Scientist: The target is an Arm DNA-binding domain-containing protein from Pseudomonas, possibly just one domain of it. Its sequence is: MIDKMPTGVEMNGKQLRIWFIFNGQRCREPLEGISKVNKAAIAYADNKRRTILTEIKEGRFDYAAHFPKSPRAACSQALAALR

The binder is an antibody Fv, numbered sequentially along each chain, and starts as: VH: QVQLQQSGADLVRPGASVKLSCTASGFFVSINYMHWVKQRPEQGLEWIGRINPFQGIIKYAPKFQDKATLTADTSSNTAYLQLSSLTSEDTAVYYCGRGGPILSWGQGTTLTVSS VL: DIVMTQSQKLMSTSVGDRVSITCKASQIVLVALAWYQQKPGQSPKPLIYLVSKQFTGVPDRFTGSGSGTDFTLTINNVQSDDLADYFCLQNYSSPDTFGAGTKLELK

In silico complex, binder last:
Amino acid sequence: MIDKMPTGVEMNGKQLRIWFIFNGQRCREPLEGISKVNKAAIAYADNKRRTILTEIKEGRFDYAAHFPKSPRAACSQALAALR
Amino acid sequence: QVQLQQSGADLVRPGASVKLSCTASGFFVSINYMHWVKQRPEQGLEWIGRINPFQGIIKYAPKFQDKATLTADTSSNTAYLQLSSLTSEDTAVYYCGRGGPILSWGQGTTLTVSS
Amino acid sequence: DIVMTQSQKLMSTSVGDRVSITCKASQIVLVALAWYQQKPGQSPKPLIYLVSKQFTGVPDRFTGSGSGTDFTLTINNVQSDDLADYFCLQNYSSPDTFGAGTKLELK
Repeated sequence: MIDKMPTGVEMNGKQLRIWFIFNGQRCREPLEGISKVNKAAIAYADNKRRTILTEIKEGRFDYAAHFPKSPRAACSQALAALR
Repeated sequence: QVQLQQSGADLVRPGASVKLSCTASGFFVSINYMHWVKQRPEQGLEWIGRINPFQGIIKYAPKFQDKATLTADTSSNTAYLQLSSLTSEDTAVYYCGRGGPILSWGQGTTLTVSS
Repeated sequence: DIVMTQSQKLMSTSVGDRVSITCKASQIVLVALAWYQQKPGQSPKPLIYLVSKQFTGVPDRFTGSGSGTDFTLTINNVQSDDLADYFCLQNYSSPDTFGAGTKLELK
């Protein structure tokens, strides 16, 4: 049996990261506030990703609310307006 | 600094309509999610709806679908809540909000519907 | 509609105490759960969003936890300035819905 992470949840060095598609682009964001990568942290990352996917599908995803320190946060809102 | 400034208290008669305003500073309404929330002492907080001006999507709570109309004016950076066919049940404090979830709140507008 | 239940309507406490306020969703809301503070005559103030993420400027003594349907706001070392109404919000499924609130008061 192969032990694997939930879809779209990955390790980047020692840090958890999620990826998702938004406005036709693959976005990768680290999880803030995670000091230890354990089962609970992975579950939270999975749930956060699934929340984001629902919000994207319903046209209400707020990038800056989910990732306030990300350099993509301000730009992603402007790109959405242009589409 | 982010601020939401709402229009002043209003006293209106039953059967009338009213349009409440919410002017943003420190961010653009055109690229943000704007919400309206009703608060009455006995009924608590009730979400009225959300407008997404950059995608043109408006979502209403079913309870308010025939009562409320949400609009936004990007040139004045203002969101609006129009309430129609007013009754005493519409007497409340109305808040606007920004984000998803709501992370900035206006100061509220007290609407009184009385004959 | 997802019903958010705060079973404690009123909680009495003392300065310095640790208080836990609970919120239960009628359906799974993943991480789309926020907490607000409201004092009389004021608009709500965000405390916690995405279950556990502190809003900017919120003291560290406010923490959020939980998963699935069961969520908790914890206030450590309660201060007199923390006496207010506290309510949760889910924004996973429209319509967004609020808990009825928990009032925190001094003994």

Where does it sit?

Colleague: Across a surface of helices and loops. The light chain covers the target helix bearing Y44 and T51, the heavy chain reaches target A80 and A81, and both meet the target loop around R60. All structures and binding changes here are computed, and none is confirmed by measurement.

Scientist: The first variant has Y to Q at position 92 in light CDR3. The tyrosine rests against target T54, and its backbone hydrogen-bonds to target R60. Which way does predicted affinity move?

Colleague: Upward, so this becomes the working design. Glutamine keeps the R60 bond and adds a hydrogen bond to target T51, while light V31 loses its own bond to that threonine. Heavy P101 also meets target A65. A smaller polar side chain probably fits this polar stretch better than bulky tyrosine.

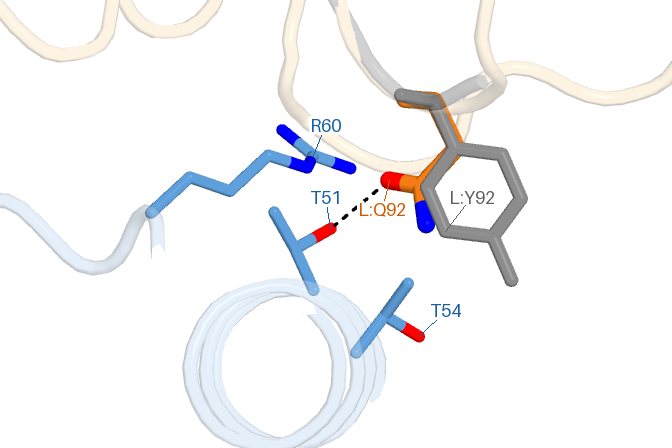
Light Y to Q at position 92 near target T51, T54 and R60, with the old side chain gray, the new one orange and target residues blue. The close-ups each come from a single predicted structure, whose polar contacts are dashed; only those that persist from model to model count as bonds in the text.

Scientist: Light S93, next door, only grazes target R60. Does S to P at position 93 improve predicted affinity?

Colleague: No, it drops sharply, and no reliable bound arrangement emerges. Proline restricts the backbone and removes its amide hydrogen, which may distort the loop that holds R60. Serine stays.

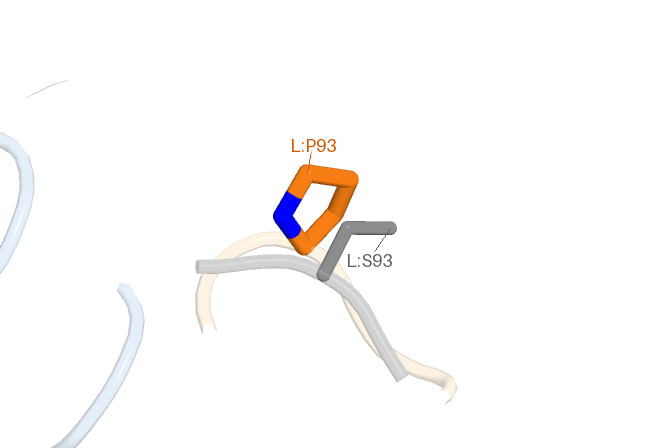
Light S to P at position 93, with no target residue close enough to be drawn.

Scientist: Heavy F54, in CDR2, lies against target A80. With F to S at position 54, is the variant a poorer binder than the working design?

Colleague: No, it is predicted to be equivalent. Serine makes no lasting contact, and heavy P101 leaves target A65, so the ring apparently contributes little. The working design is unchanged.

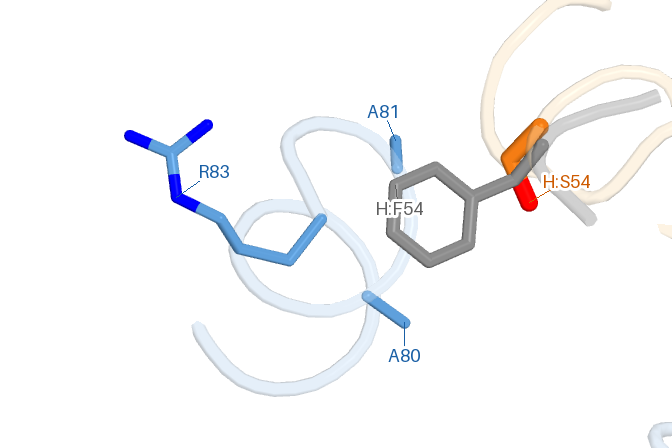
Heavy F to S at position 54, near target A80, A81 and R83.

Scientist: Now take heavy I to V at position 57, heavy L to I at position 103 and light A to K at position 32. The old residues brush target E58 and G59, A65, and T51, respectively. Where does predicted affinity go?

Colleague: Far down, with no trustworthy placement on the target, so none is kept. A long, charged lysine may not fit where alanine sat near target R60, but the substitutions come together and no single one can be blamed.

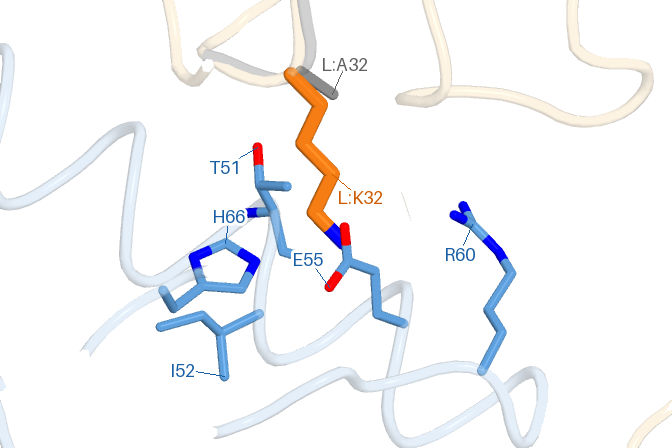
Light A to K at position 32, laid onto the earlier design's pose, near target T51, E55 and R60.

Scientist: Heavy N52 hydrogen-bonds to the backbone of target G59, heavy F54 touches target A80, and light S94 skims target E58. Is affinity expected to improve with heavy N to D at position 52, heavy F to Y at position 54 and light S to D at position 94?

Colleague: No, a steep drop is predicted, and the binding mode becomes uncertain. Aspartate lacks asparagine's hydrogen-bond donor, and the new light-chain acid could repel E58. Either might matter, though neither is isolated. All are set aside.

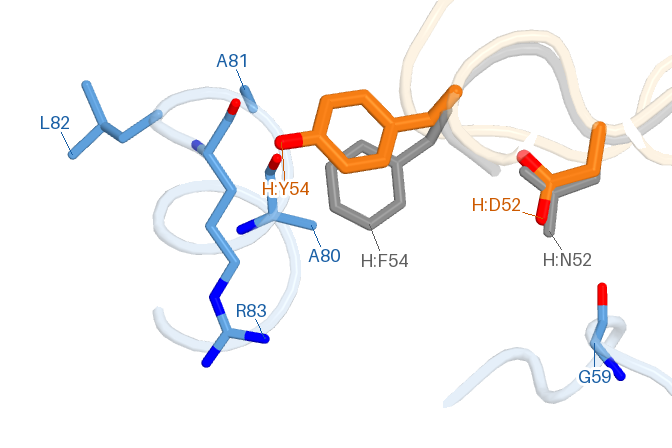
Heavy N to D at position 52 and F to Y at position 54, laid onto the earlier design's pose, near target G59, A80 and A81.

Scientist: Light S52, in CDR2, has no consistent contact with the target. Does S to F at position 52 make a poorer binder?

Colleague: No, a better one in the predictions, and it becomes the working design. The ring settles against target G33, I34 and Y44. Light Y49 gains a hydrogen bond to the backbone of target A65, while heavy P101 loses touch with that residue. The likely benefit is covering a nonpolar patch that serine left unused.

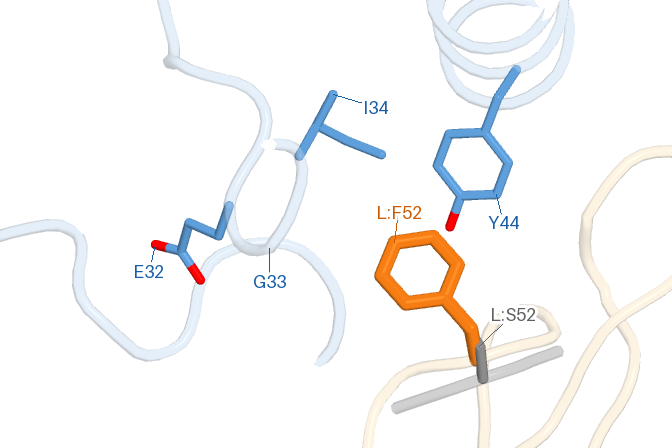
Light S to F at position 52, near target E32, G33, I34 and Y44.

Scientist: Back at heavy F54, against target A80, which direction does predicted affinity take with F to L at position 54?

Colleague: Neither; it stays put. Leucine only just reaches A80, again suggesting that this contact matters little. Phenylalanine remains.

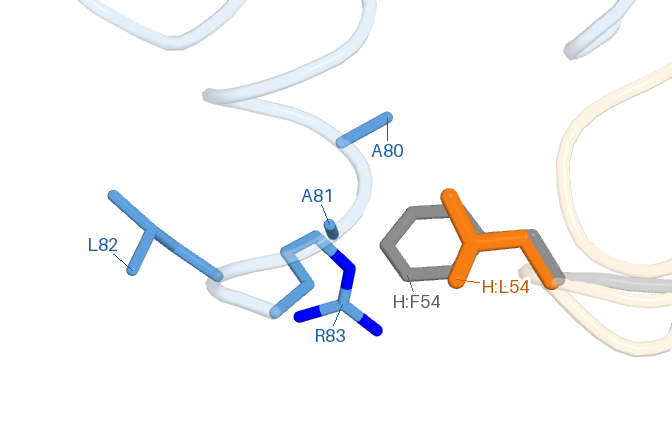
Heavy F to L at position 54, near target A80, A81 and R83.

Scientist: Consider heavy F to Y at position 54, light V to R at position 51 and light F to L at position 52. The old residues touch target A80, Y44, and the G33, I34 and Y44 patch, respectively. Does the combination improve predicted affinity?

Colleague: No, it falls a long way, and the variant is dropped. Tyrosine adds contact with target R83 and arginine still touches Y44, but leucine leaves the patch. Light V31 and L50 lose interactions with Y44, and light Y49 loses its bond to target A65. New contacts with target A65 and H66 do not compensate. A weakened hold around Y44 seems likely, though the cause cannot be pinned on one substitution.

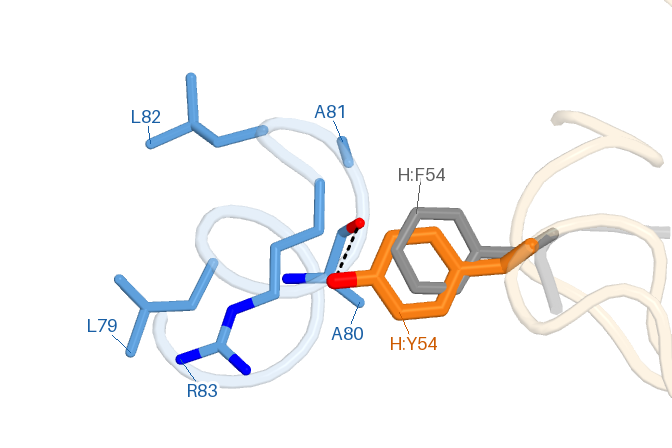
Heavy F to Y at position 54, near target A80, A81 and R83.

Scientist: Light Q92 hydrogen-bonds to target T51 and, through its backbone, to target R60. Is Q to H at position 92 a poorer binder?

Colleague: No, it is modelled as equivalent, and glutamine stays. Histidine keeps only the R60 bond, but light V31 recovers its backbone bond to T51. So glutamine's own bond looks dispensable, and being polar and smaller than tyrosine may be what counts.

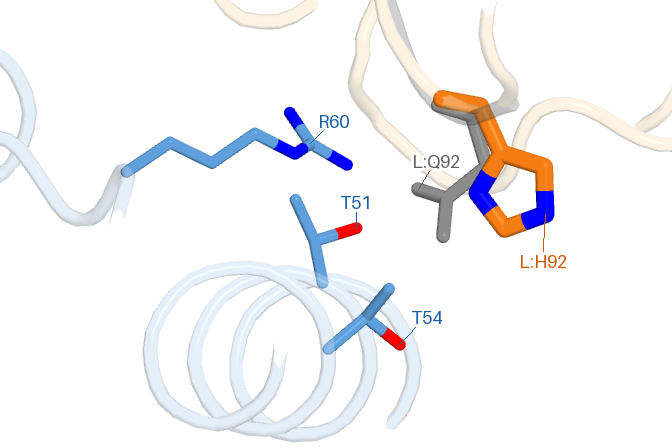
Light Q to H at position 92, near target T51, T54 and R60.

Scientist: Light V31, in CDR1, nestles among target Y44, N47, K48 and T51. How does predicted affinity move with V to P at position 31?

Colleague: Steeply downward, without a dependable model of the complex. Proline probably bends a loop that lies tightly along the helix, and it cannot donate a backbone hydrogen bond. Valine is retained.

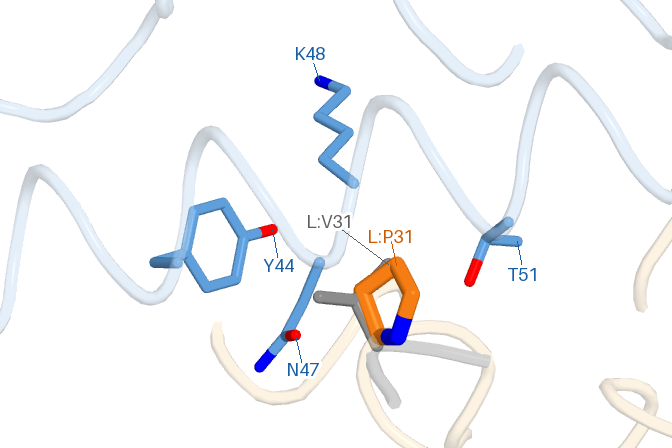
Light V to P at position 31, laid onto the earlier design's pose, near target Y44, N47, K48 and T51.

Scientist: Light A32 grazes target T51, light framework residue Y49 touches target A65 and bonds to its backbone, and light F52 covers the patch by target I34. Do A to L at position 32, Y to F at position 49 and F to K at position 52 together improve predicted affinity?

Colleague: No, it drops greatly, and the Fv finds no convincing position. Leucine may crowd the helix, phenylalanine lacks the hydroxyl, and lysine brings charge to a nonpolar patch. Their effects cannot be separated, and none carries forward.

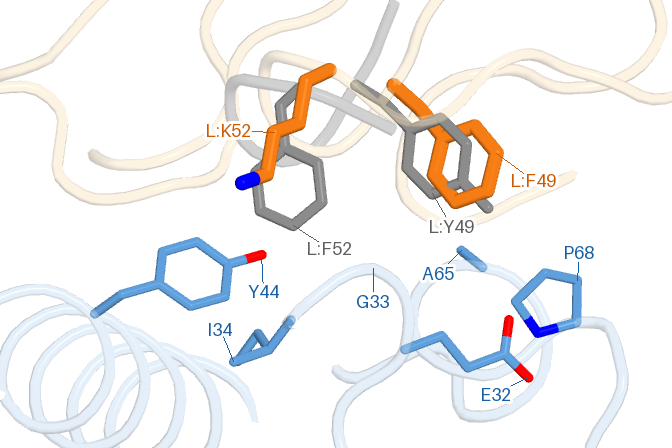
Light F to K at position 52 and Y to F at position 49, near target I34, Y44 and A65.

Scientist: Heavy G100, in CDR3, makes a backbone hydrogen bond to target D62. Does G to P at position 100 give a poorer binder?

Colleague: Yes, a poorer one is predicted, so glycine stays. Proline touches target R60, but the D62 bond disappears and light Y49 no longer rests against target A65. Losing the backbone amide hydrogen is a plausible cause.

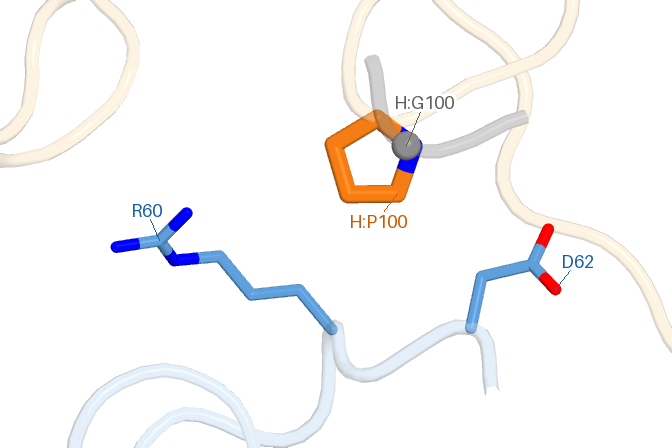
Heavy G to P at position 100, near target R60 and D62.

Scientist: Heavy Y33 lies along target G59 to D62 and bonds to the backbone of F61. Light V51 touches target Y44, and light K53 forms a salt bridge with target E32 and touches P68. Where does predicted affinity go with heavy Y to F at position 33, light V to I at position 51 and light K to Q at position 53?

Colleague: Upward, making this the working design. Phenylalanine keeps the loop contacts without the hydrogen bond, isoleucine still meets Y44, and glutamine bonds to the backbone of E32. Light Q92 sits less snugly against target T51 but keeps its bond. The contacts do not explain the gain, and no substitution can take sole credit.

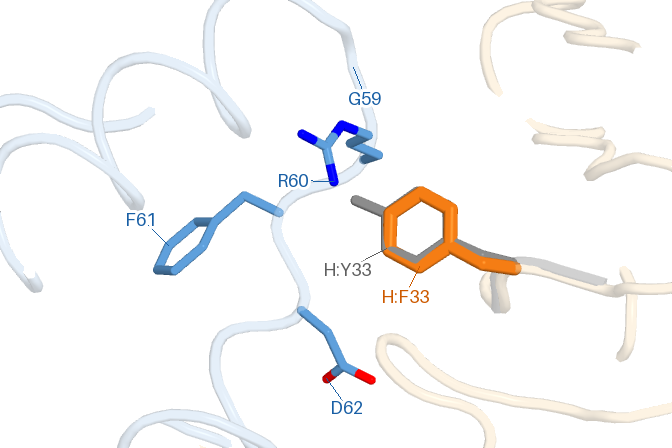
Heavy Y to F at position 33, near target G59, R60, F61 and D62.

Scientist: Heavy F54 now leans on target A81. Does F to A at position 54 improve predicted affinity?

Colleague: No, it is steady. Alanine merely brushes target R83, so even removing the ring seems to cost little. The working design keeps phenylalanine.

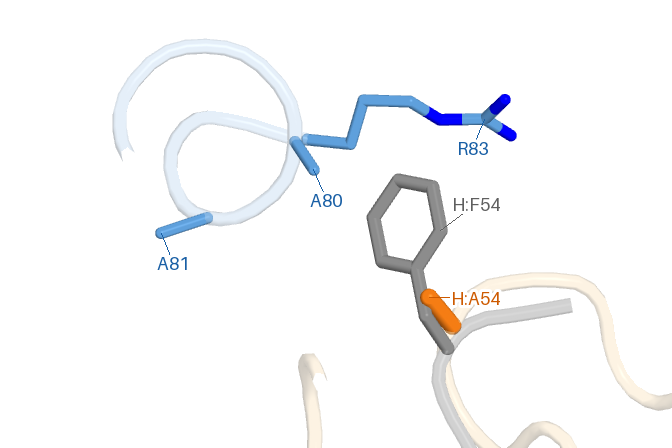
Heavy F to A at position 54, near target A80, A81 and R83.

Scientist: Light Y49 hydrogen-bonds to the backbone of target A65. Is Y to S at position 49 a poorer binder?

Colleague: No, the prediction is for an equivalent one, and tyrosine stays. Serine hardly reaches A65, but light Q53 shifts its bond from target E32 to the A65 backbone and touches target P68. That neighbor may be making up the loss.

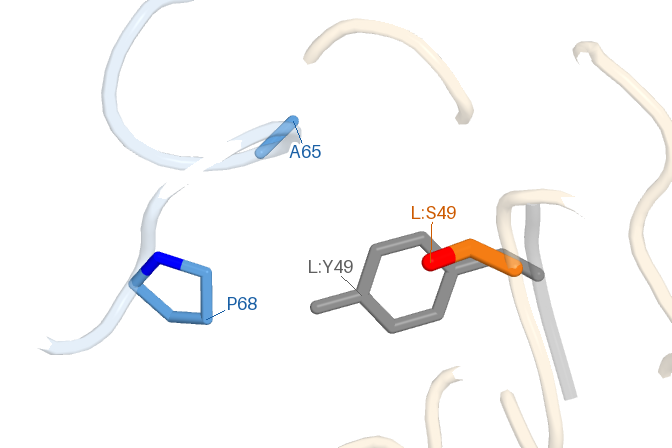
Light Y to S at position 49, near target A65 and P68.

Scientist: And with Y to H at position 49, replacing that same light-chain tyrosine bonded to target A65, which way does predicted affinity move?

Colleague: Nowhere, so the working design stands. Histidine rests against A65 and keeps the bond, while light Q53 trades target E32 for K48. This corner appears to accept several polar arrangements.

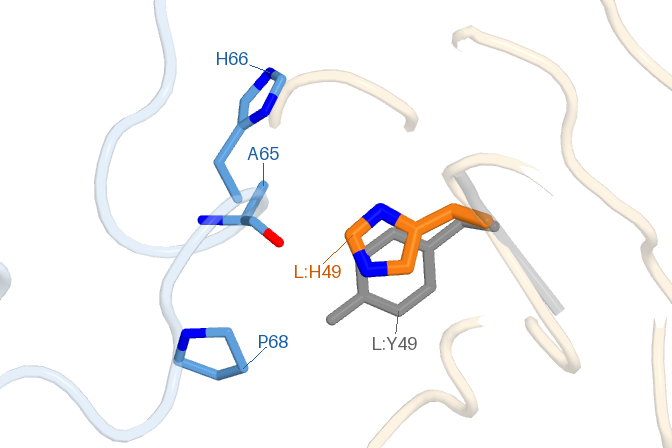
Light Y to H at position 49, near target A65, H66 and P68.

Scientist: Heavy F54 touches target A81, light L30 touches target N47, and light F52 covers target G33, I34 and Y44. Does predicted affinity improve with heavy F to V at position 54, light L to S at position 30 and light F to W at position 52?

Colleague: No, it drops substantially, and the variant is discarded. Valine makes no stable contact, serine still meets N47, and tryptophan keeps G33 and Y44 but misses I34. Light I51 also leaves Y44, and light Q53 loses its bond to target E32. Since heavy position 54 is tolerant, the light-chain changes are likelier causes, perhaps through an oversized ring displacing CDR2.

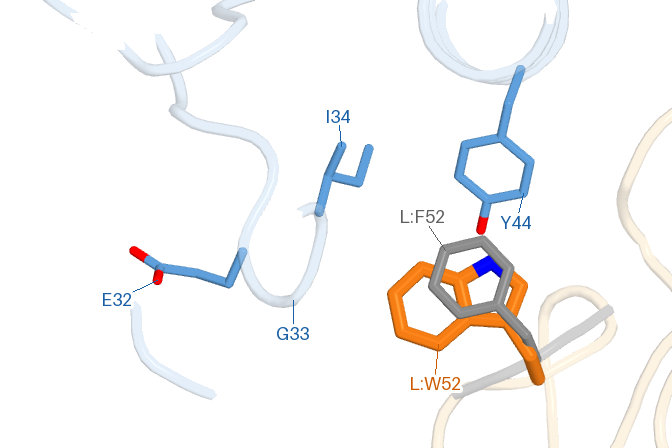
Light F to W at position 52, near target E32, G33, I34 and Y44.

Scientist: Which design is best overall?

Colleague: The one with heavy F33 and light I51, F52, Q53 and Q92. It is predicted to bind far better than the start, with a confidently modelled interface. Its sequence is: VH: QVQLQQSGADLVRPGASVKLSCTASGFFVSINFMHWVKQRPEQGLEWIGRINPFQGIIKYAPKFQDKATLTADTSSNTAYLQLSSLTSEDTAVYYCGRGGPILSWGQGTTLTVSS VL: DIVMTQSQKLMSTSVGDRVSITCKASQIVLVALAWYQQKPGQSPKPLIYLIFQQFTGVPDRFTGSGSGTDFTLTINNVQSDDLADYFCLQNQSSPDTFGAGTKLELK

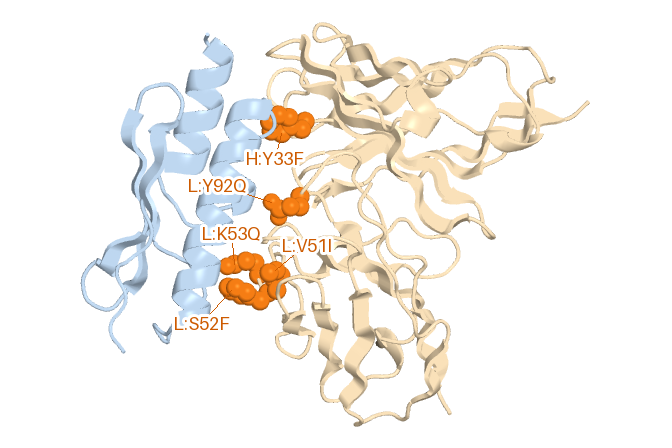
The whole final complex, with the target pale blue, the binder pale orange and side chains that differ from the start as orange spheres.

Scientist: What does this target want from a binder?

Colleague: The predictions favor nonpolar cover around target Y44, with phenylalanine at light position 52 and compact hydrophobic residues at light positions 31 and 51. At the target's R60 loop, they favor an aromatic ring at heavy position 33 and glycine at heavy position 100, with hydrogen bonds retained from heavy N52 and the backbones of light N91 and Q92. Beside target T51, glutamine or histidine suits light position 92. Heavy position 54 and light position 49 tolerate several side chains.

They disfavor proline at light positions 31 and 93 and heavy position 100. Enlarging light A32, replacing light F52, or adding acids at heavy position 52 and light position 94 also looks risky, though that evidence comes only from combined substitutions.